# Side-chain replacements in a nanobody modelled against a Maricaulales serine kinase

The target was a serine kinase from Maricaulales, or possibly one domain of it.

Target sequence: MTKVARKVTICNARGLHARAAAKFVELAQGFDATIHVSRDGETVNADSIMELLMLAAAKGSVIGIESEGPDAERAADSLTELVEARFHEDE

Starting nanobody (VHH), numbered sequentially along the chain: EVQLVESGGGLVQPGRSLTLSCAASGSTFIADMTGWYRQAPGKQRELVAAILEGMIYSADSVKGRFTISRDNAKNSIYLQMNSLRPEDTALYYCARVTFGDGTRRYWGQGTQVTVSS

Computed backbone of the complex, before any changes:
């Protein structure tokens, strides 16, 4: 089993709001990996939109993505890419 | 300005119940996400329960014992805490997250809950 940790900066204007969190969770669930997201010492499950929303990760926030399992590296890479692509939002 | 005022904390014996209240002043928060955190001495603050419209989250450590609810007319949220245990002892904070023109989280000052014989 592989364990991967990445840090990425939220770069869309609205941050980790409901639509962004939903995209994050949907993508995460496509991998065989246990994924956690952290911000400022808080760590939550990436399978919970509600927990992600309460992180209140605004633009400029650094979040940690921790992934463990058969798909750990693929999941971390894909989720990092999603965040860096501003959750596919125009701004 | 958003202000959050918690109340209802206190000293109770194990197995008893308390209801925490959080009243928001200023703008109505019906579309915002709100919830309860707690922080025990020497520990990190942790999310206990949260509510957004009709969706509810509860941490595994409190599932079946704590219930979050919201009264939009009073601009308030509540935490019903049943079957309290000593490990529930903490400073409980109300929180609100707004997503309008950016994401922000606002905190209340906290209300102390102490569960002790």
């Amino acid at each position: 089993m592989t364990k991967v940790a990445r840090k990425v900066t939220i770069c869309n204007a609205r941050g980790l709001h409901a639509r962004a969190a939903a995209k994050f969770v949907e993508l995460a669930q496509g991998f065989d990996a246990t994924i956690h997201v952290s911000r400022d010492g808080e760590t939550v499950n990436a399978d919970s939109i509600m927990e992600l929303l309460m992180l209140a990760a605004a633009k400029g926030s650094v979040i940690g993505i921790e992934s463990e399992g058969p798909d750990a590296e693929r999941a971390a890479d894909s989720l990092t890419e999603l965040v860096e692509a501003r959750f596919h939002e125009d701004e | 300005e958003v202000q959050l005022v918690e109340s209802g904390g206190g000293l109770v014996q194990p197995g008893r119940s308390l209801t925490l209240s959080c009243a928001a002043s200023g703008s109505t928060f019906i579309a915002d996400m709100t919830g309860w955190y707690r922080q025990a001495p020497g520990k990190q603050r942790e999310l206990v329960a949260a509510i957004l419209e009709g969706m509810i989250y509860s941490a595994d450590s409190v599932k079946g014992r704590f219930t979050i609810s919201r009264d939009n007319a009073k601009n308030s949220i509540y935490l019903q805490m049943n079957s309290l245990r000593p490990e529930d002892t903490a400073l409980y904070y109300c929180a609100r997250v707004t997503f309008g023109d950016g994401t922000r989280r606002y905190w209340g000052q906290g209300t102390q809950v102490t569960v002790s014989s």

All structures and effects on binding described here were predicted by a model, so they are plausible estimates and not measurements.

1. The first trial made the replacement R105W in the binder's CDR3. R105 formed a salt bridge with target E42, hydrogen-bonded to the backbone of M54 and touched A56, while lying near the like charge of target R39. The modelled interaction became much weaker, and the starting design remained the baseline. The variant could not be placed reliably on the target, probably because tryptophan lacks both the charge and the flexible reach of arginine.

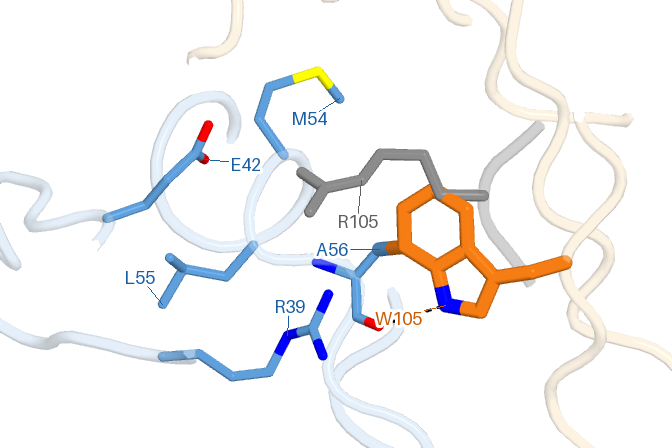
R105W beside target R39, E42, M54, L55 and A56, with the old side chain in gray, the new one in orange and target residues in blue. Dashes in these pictures mark polar contacts in a single prediction; only those that persist from model to model count as bonds in the text.

2. I51P altered a CDR2 residue that only grazed target M50. The predicted interaction weakened greatly, and no dependable binding geometry emerged. So marginal a contact hardly explained the loss. Proline restricts the backbone and removes its amide hydrogen, and may have distorted the strand carrying binder A50 and L52, both of which touched the target.

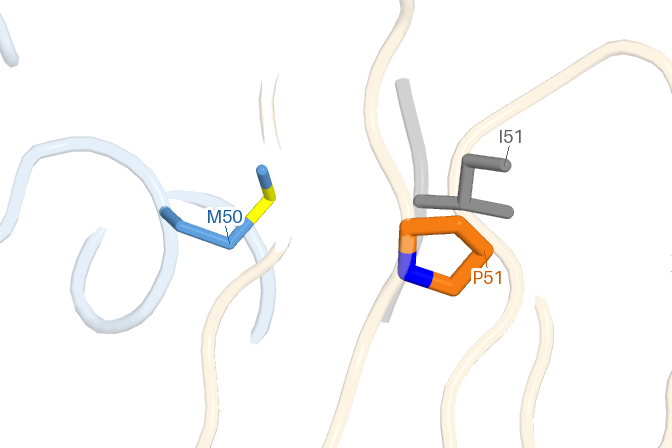
I51P beside target M50.

3. A50M lengthened a CDR2 side chain that rested against M54, in a target helix. The result was a much weaker modelled interaction. The new methionine still touched M54, but the hydrogen bond from binder framework residue Y37 to target E42 disappeared. There was probably too little room beside M54 for a long side chain.

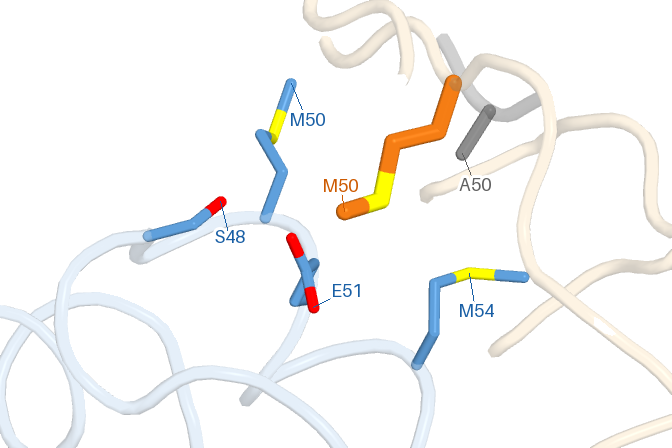
A50M with target S48, M50, E51 and M54.

4. T103I replaced a CDR3 threonine that hydrogen-bonded to the backbone of target R14 and touched A56 and A58. The modelled interaction grew stronger, and this variant became the baseline. Isoleucine gave up the hydrogen bond but kept the alanine contacts and also reached target G15 and L16, suggesting that nonpolar packing between these loops was worth more. The bond from binder Y37 to target E42 was lost here too, so its loss alone was unlikely to explain trial 3.

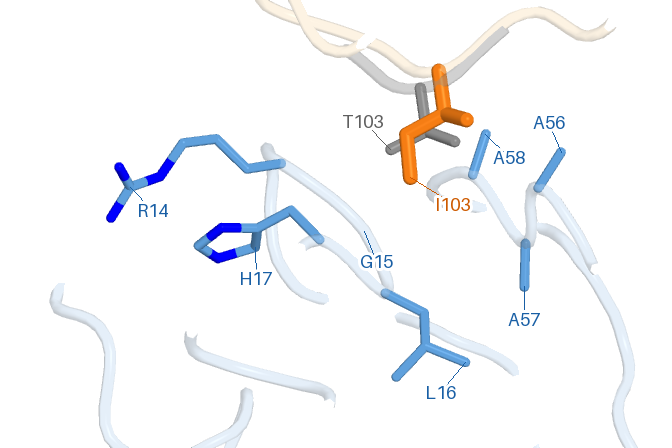
T103I among target R14 to H17 and A56 to A58.

5. In CDR2, Y57Q exchanged a tyrosine that lay against the target's helical residues M50 and E51. The predicted interaction was far weaker than that of the new baseline. Glutamine hydrogen-bonded to target S48 and still touched M50, but no longer met E51, and binder L52 lost its contact with M50. The new bond apparently could not make up for the broad surface of the ring.

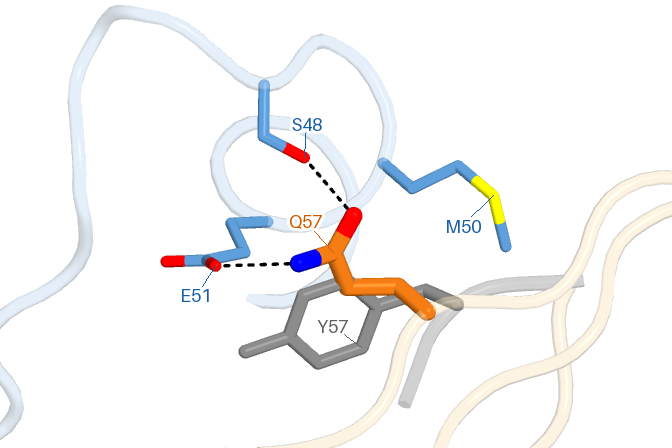
Y57Q with target S48, M50 and E51.

6. R104K changed a CDR3 residue with no persistent target contact. The modelled interaction was essentially unchanged, and arginine was retained. Lysine likewise made no lasting contact, and presumably mattered little because it preserved the positive charge.

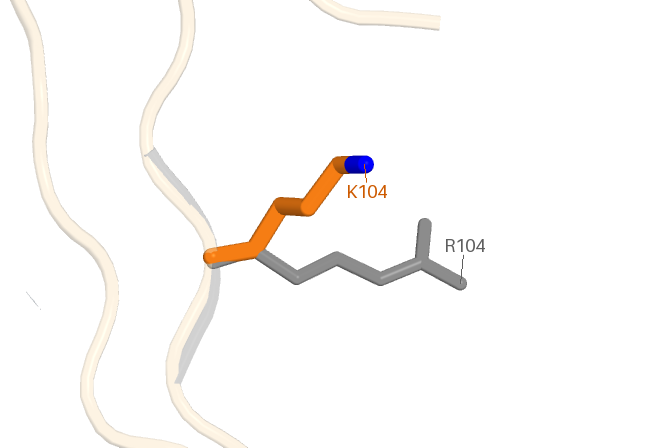
R104K, with no target residue near enough to be drawn.

7. F99G removed a CDR3 ring that leaned on target H17 and L53. This made the modelled interaction much weaker. Glycine had no stable contact with the target, and binder L52 also parted from target M50. The ring probably linked the target's loop and helix surfaces, and glycine may additionally have loosened CDR3.

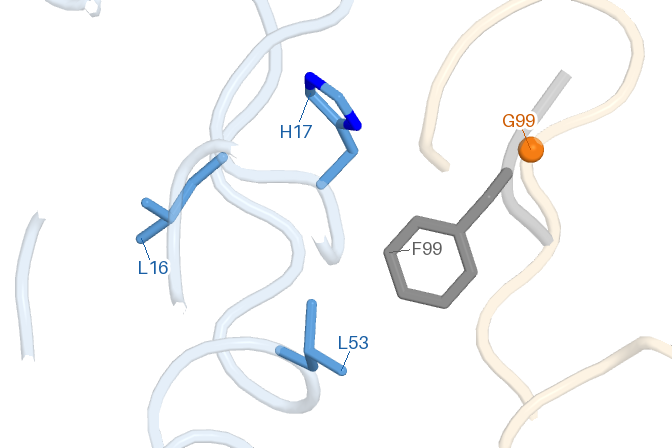
F99G with target L16, H17 and L53.

8. M33F was made in CDR1, where methionine met the hydrophobic patch of target M50, L53 and M54. The interaction weakened sharply in the prediction. Phenylalanine touched the same residues, so the contacts alone did not explain the result. A wide, rigid ring may have fitted this space less well than a flexible chain.

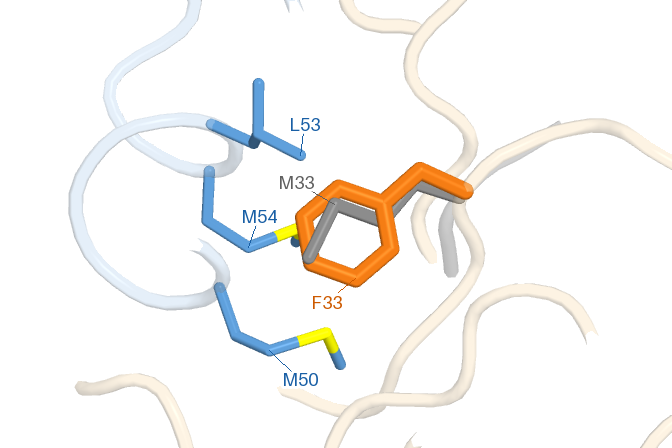
M33F with target M50, L53 and M54.

9. A50S added a hydroxyl to the binder alanine adjoining target M54. The modelled interaction became weaker. Serine kept that contact, and binder Y37 even regained its hydrogen bond to target E42. A polar group was probably unfavorable against the nonpolar M54 side chain. Together with trial 3, this suggested that the position needed to be both small and nonpolar.

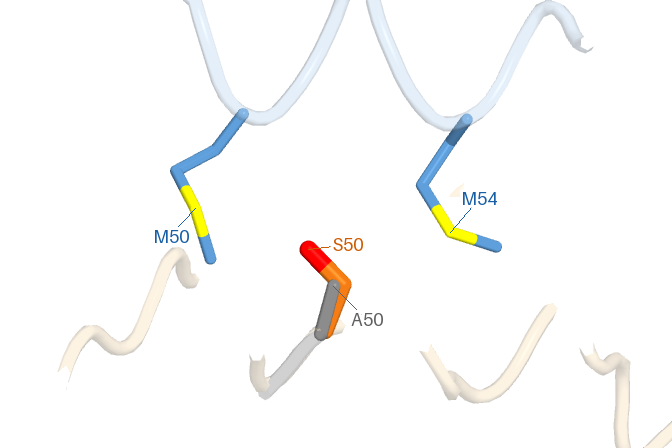
A50S with target M50 and M54.

10. Y57H put a smaller ring in place of the tyrosine covering target M50 and E51. A weaker predicted interaction followed. Histidine preserved those contacts and hydrogen-bonded to E51, so no missing partner accounted for the decline. Its more polar ring may have covered the helix less effectively.

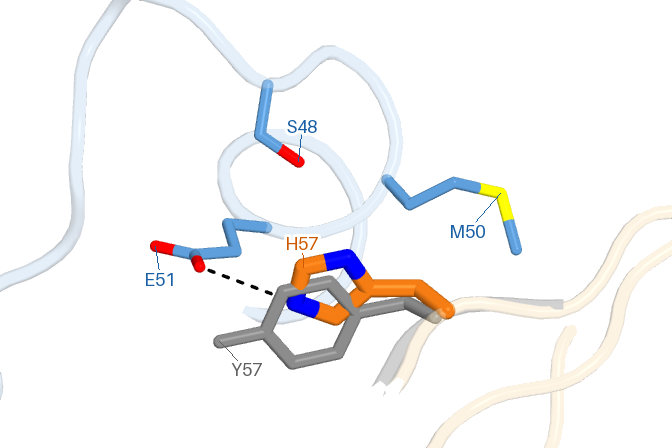
Y57H with target S48, M50 and E51.

11. I103Y replaced the CDR3 isoleucine that touched target G15, L16, A56 and A58. Relative to the baseline, the modelled interaction weakened. Tyrosine kept those partners, added target H17 and A57, and hydrogen-bonded to the backbones of L16 and L53. However, binder F99 lost its contacts with target H17 and L53, and binder R105 no longer touched target A56. The larger residue seemed to gain its contacts by displacing useful neighbors.

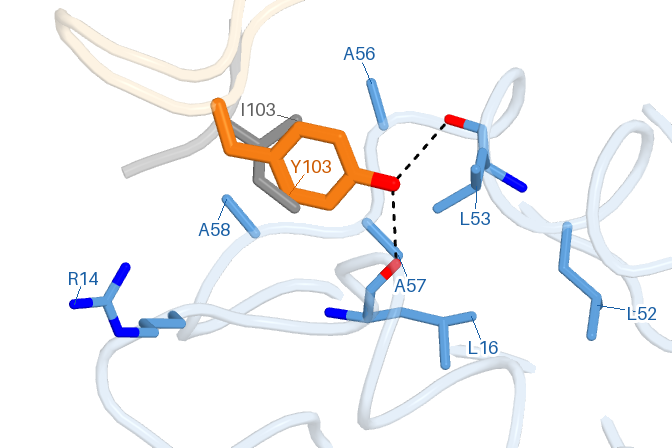
I103Y with target R14, L16, L52, L53 and A56 to A58.

12. R105W was tried again, now on the baseline containing I103. The arginine still paired with target E42, bonded to the M54 backbone and touched A56. The predicted interaction became far weaker, and again no reliable arrangement of the complex was found. The repeated result suggested that arginine's polar bonds and shape outweighed any repulsion from target R39.

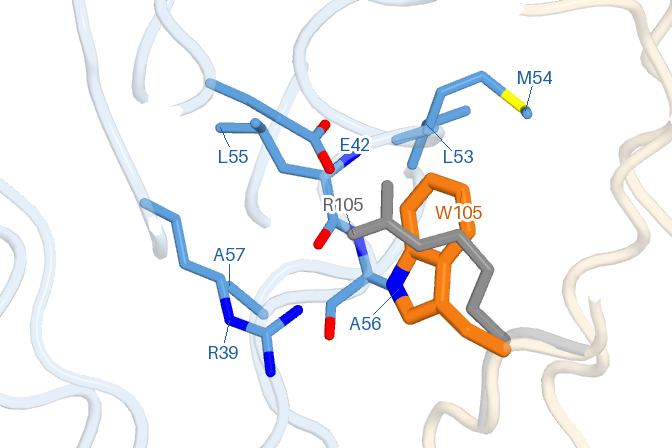
R105W laid onto the earlier design's pose, with target R39, E42 and L53 to A57.

13. V97F enlarged a CDR3 residue seated against target M54 and A56. The modelled interaction lost much of its strength. The variant's position on the target was too uncertain to assign contacts, but a ring plausibly overfilled a space suited to valine.

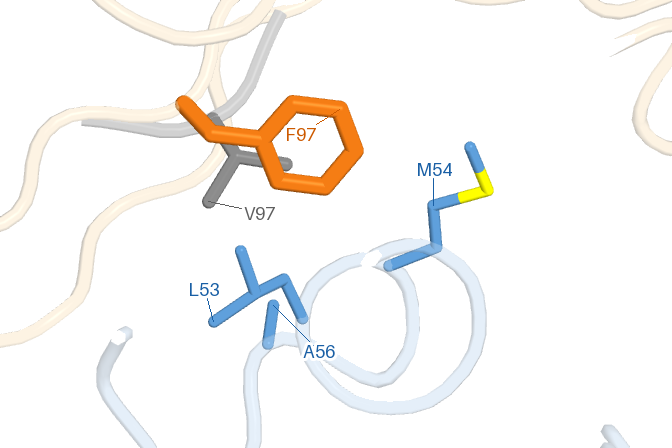
V97F with target L53, M54 and A56.

14. Y57R introduced a positive charge where tyrosine contacted target M50 and E51. In the model, the interaction became much weaker. Arginine formed salt bridges with target D47 and E51 and touched S48, M50 and E51, while binder L52 lost contact with M50. Since histidine had cost less than either glutamine or arginine, a flat aromatic face appeared more important here than added polar bonds.

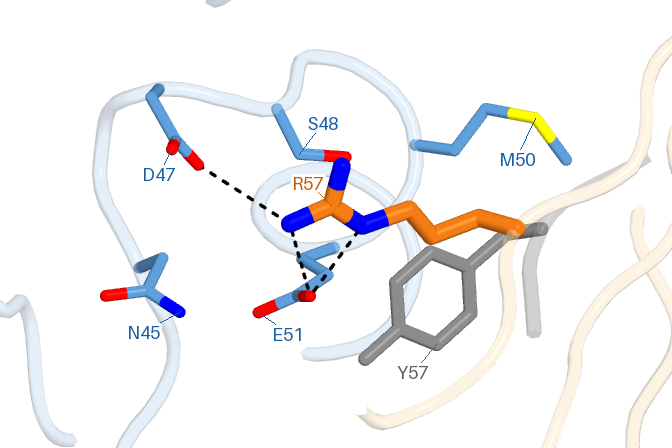
Y57R with target N45, D47, S48, M50 and E51.

15. D101N neutralized a CDR3 aspartate that had no consistent partner on the target. The strength of the predicted interaction stayed about the same, and the baseline was kept. Asparagine found no partner either, suggesting that the charge contributed little.

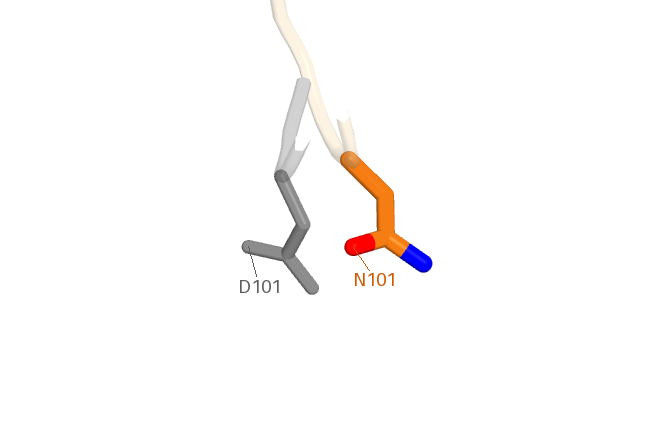
D101N, with no target residue close enough to show.

16. D101G removed the same aspartate's side chain, which made no regular target contact. The modelled interaction was neither clearly stronger nor weaker, and D101 stayed. Glycine also remained unengaged, so the position appeared tolerant of changes in size as well as charge.

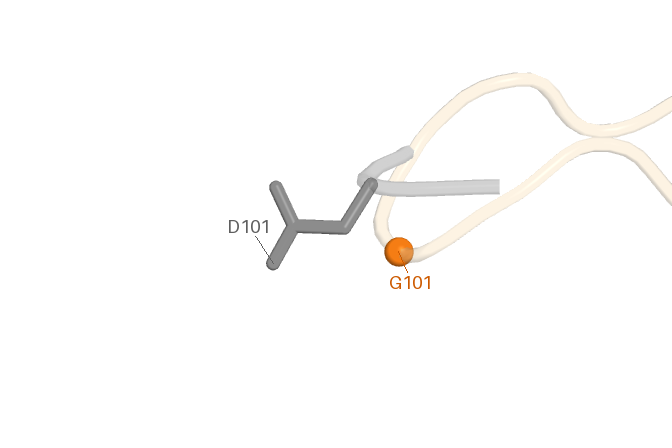
D101G, with no target residue within drawing range.

17. M33V shortened the CDR1 methionine lying against target M50, L53 and M54. The modelled interaction became stronger, and the replacement was carried forward. Valine touched the same residues, leaving the gain unexplained by contacts alone. Considered alongside M33F, it suggested that a compact hydrophobic side chain fitted this patch more easily, perhaps also sacrificing less freedom of motion than methionine.

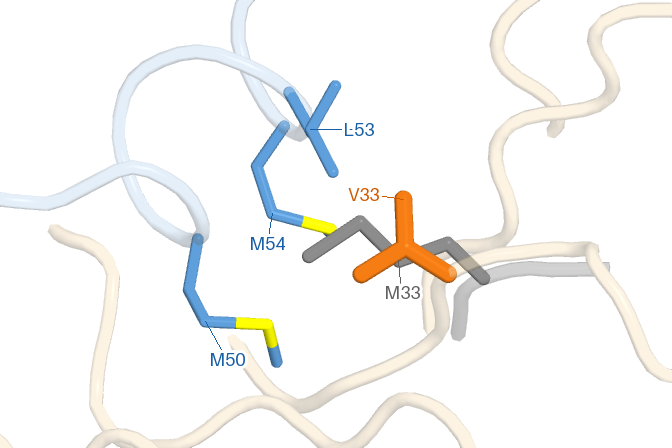
M33V with target M50, L53 and M54.

The best design overall was M33V + T103I. Its modelled interaction was much stronger than that of the starting nanobody, and its interface was predicted with confidence.

Final sequence: EVQLVESGGGLVQPGRSLTLSCAASGSTFIADVTGWYRQAPGKQRELVAAILEGMIYSADSVKGRFTISRDNAKNSIYLQMNSLRPEDTALYYCARVTFGDGIRRYWGQGTQVTVSS

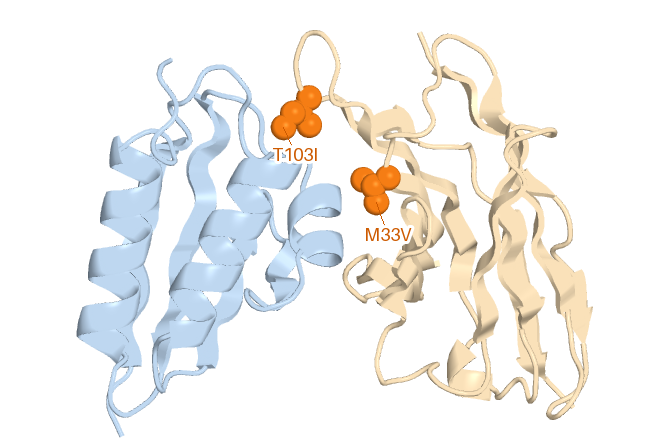
The whole final complex, with the target in pale blue, the binder in pale orange and the side chains of V33 and I103 as orange spheres.

Taken together, the predictions favored a closely fitted nonpolar surface over the target's helical M50, L53 and M54. On the binder, this meant a compact valine at position 33, a small nonpolar alanine at 50, valine at 97 and aromatic rings at Y57 and F99. Binder Y37, L47, L52 and M55 also lined this patch, although they were never varied. A branched hydrophobic residue at binder position 103 suited the target loops around G15, L16, A56 and A58, while binder R105 supplied the salt bridge to target E42 and a hydrogen bond to the M54 backbone. Binder positions 101 and 104 tolerated the replacements tried.

The predictions disfavored added bulk at binder positions 33, 50, 97 and 103, a hydroxyl at 50, proline at 51, tryptophan at 105, and the loss of Y57 or F99. Additional hydrogen bonds or salt bridges did not improve predicted binding when they came at the expense of the surrounding packing.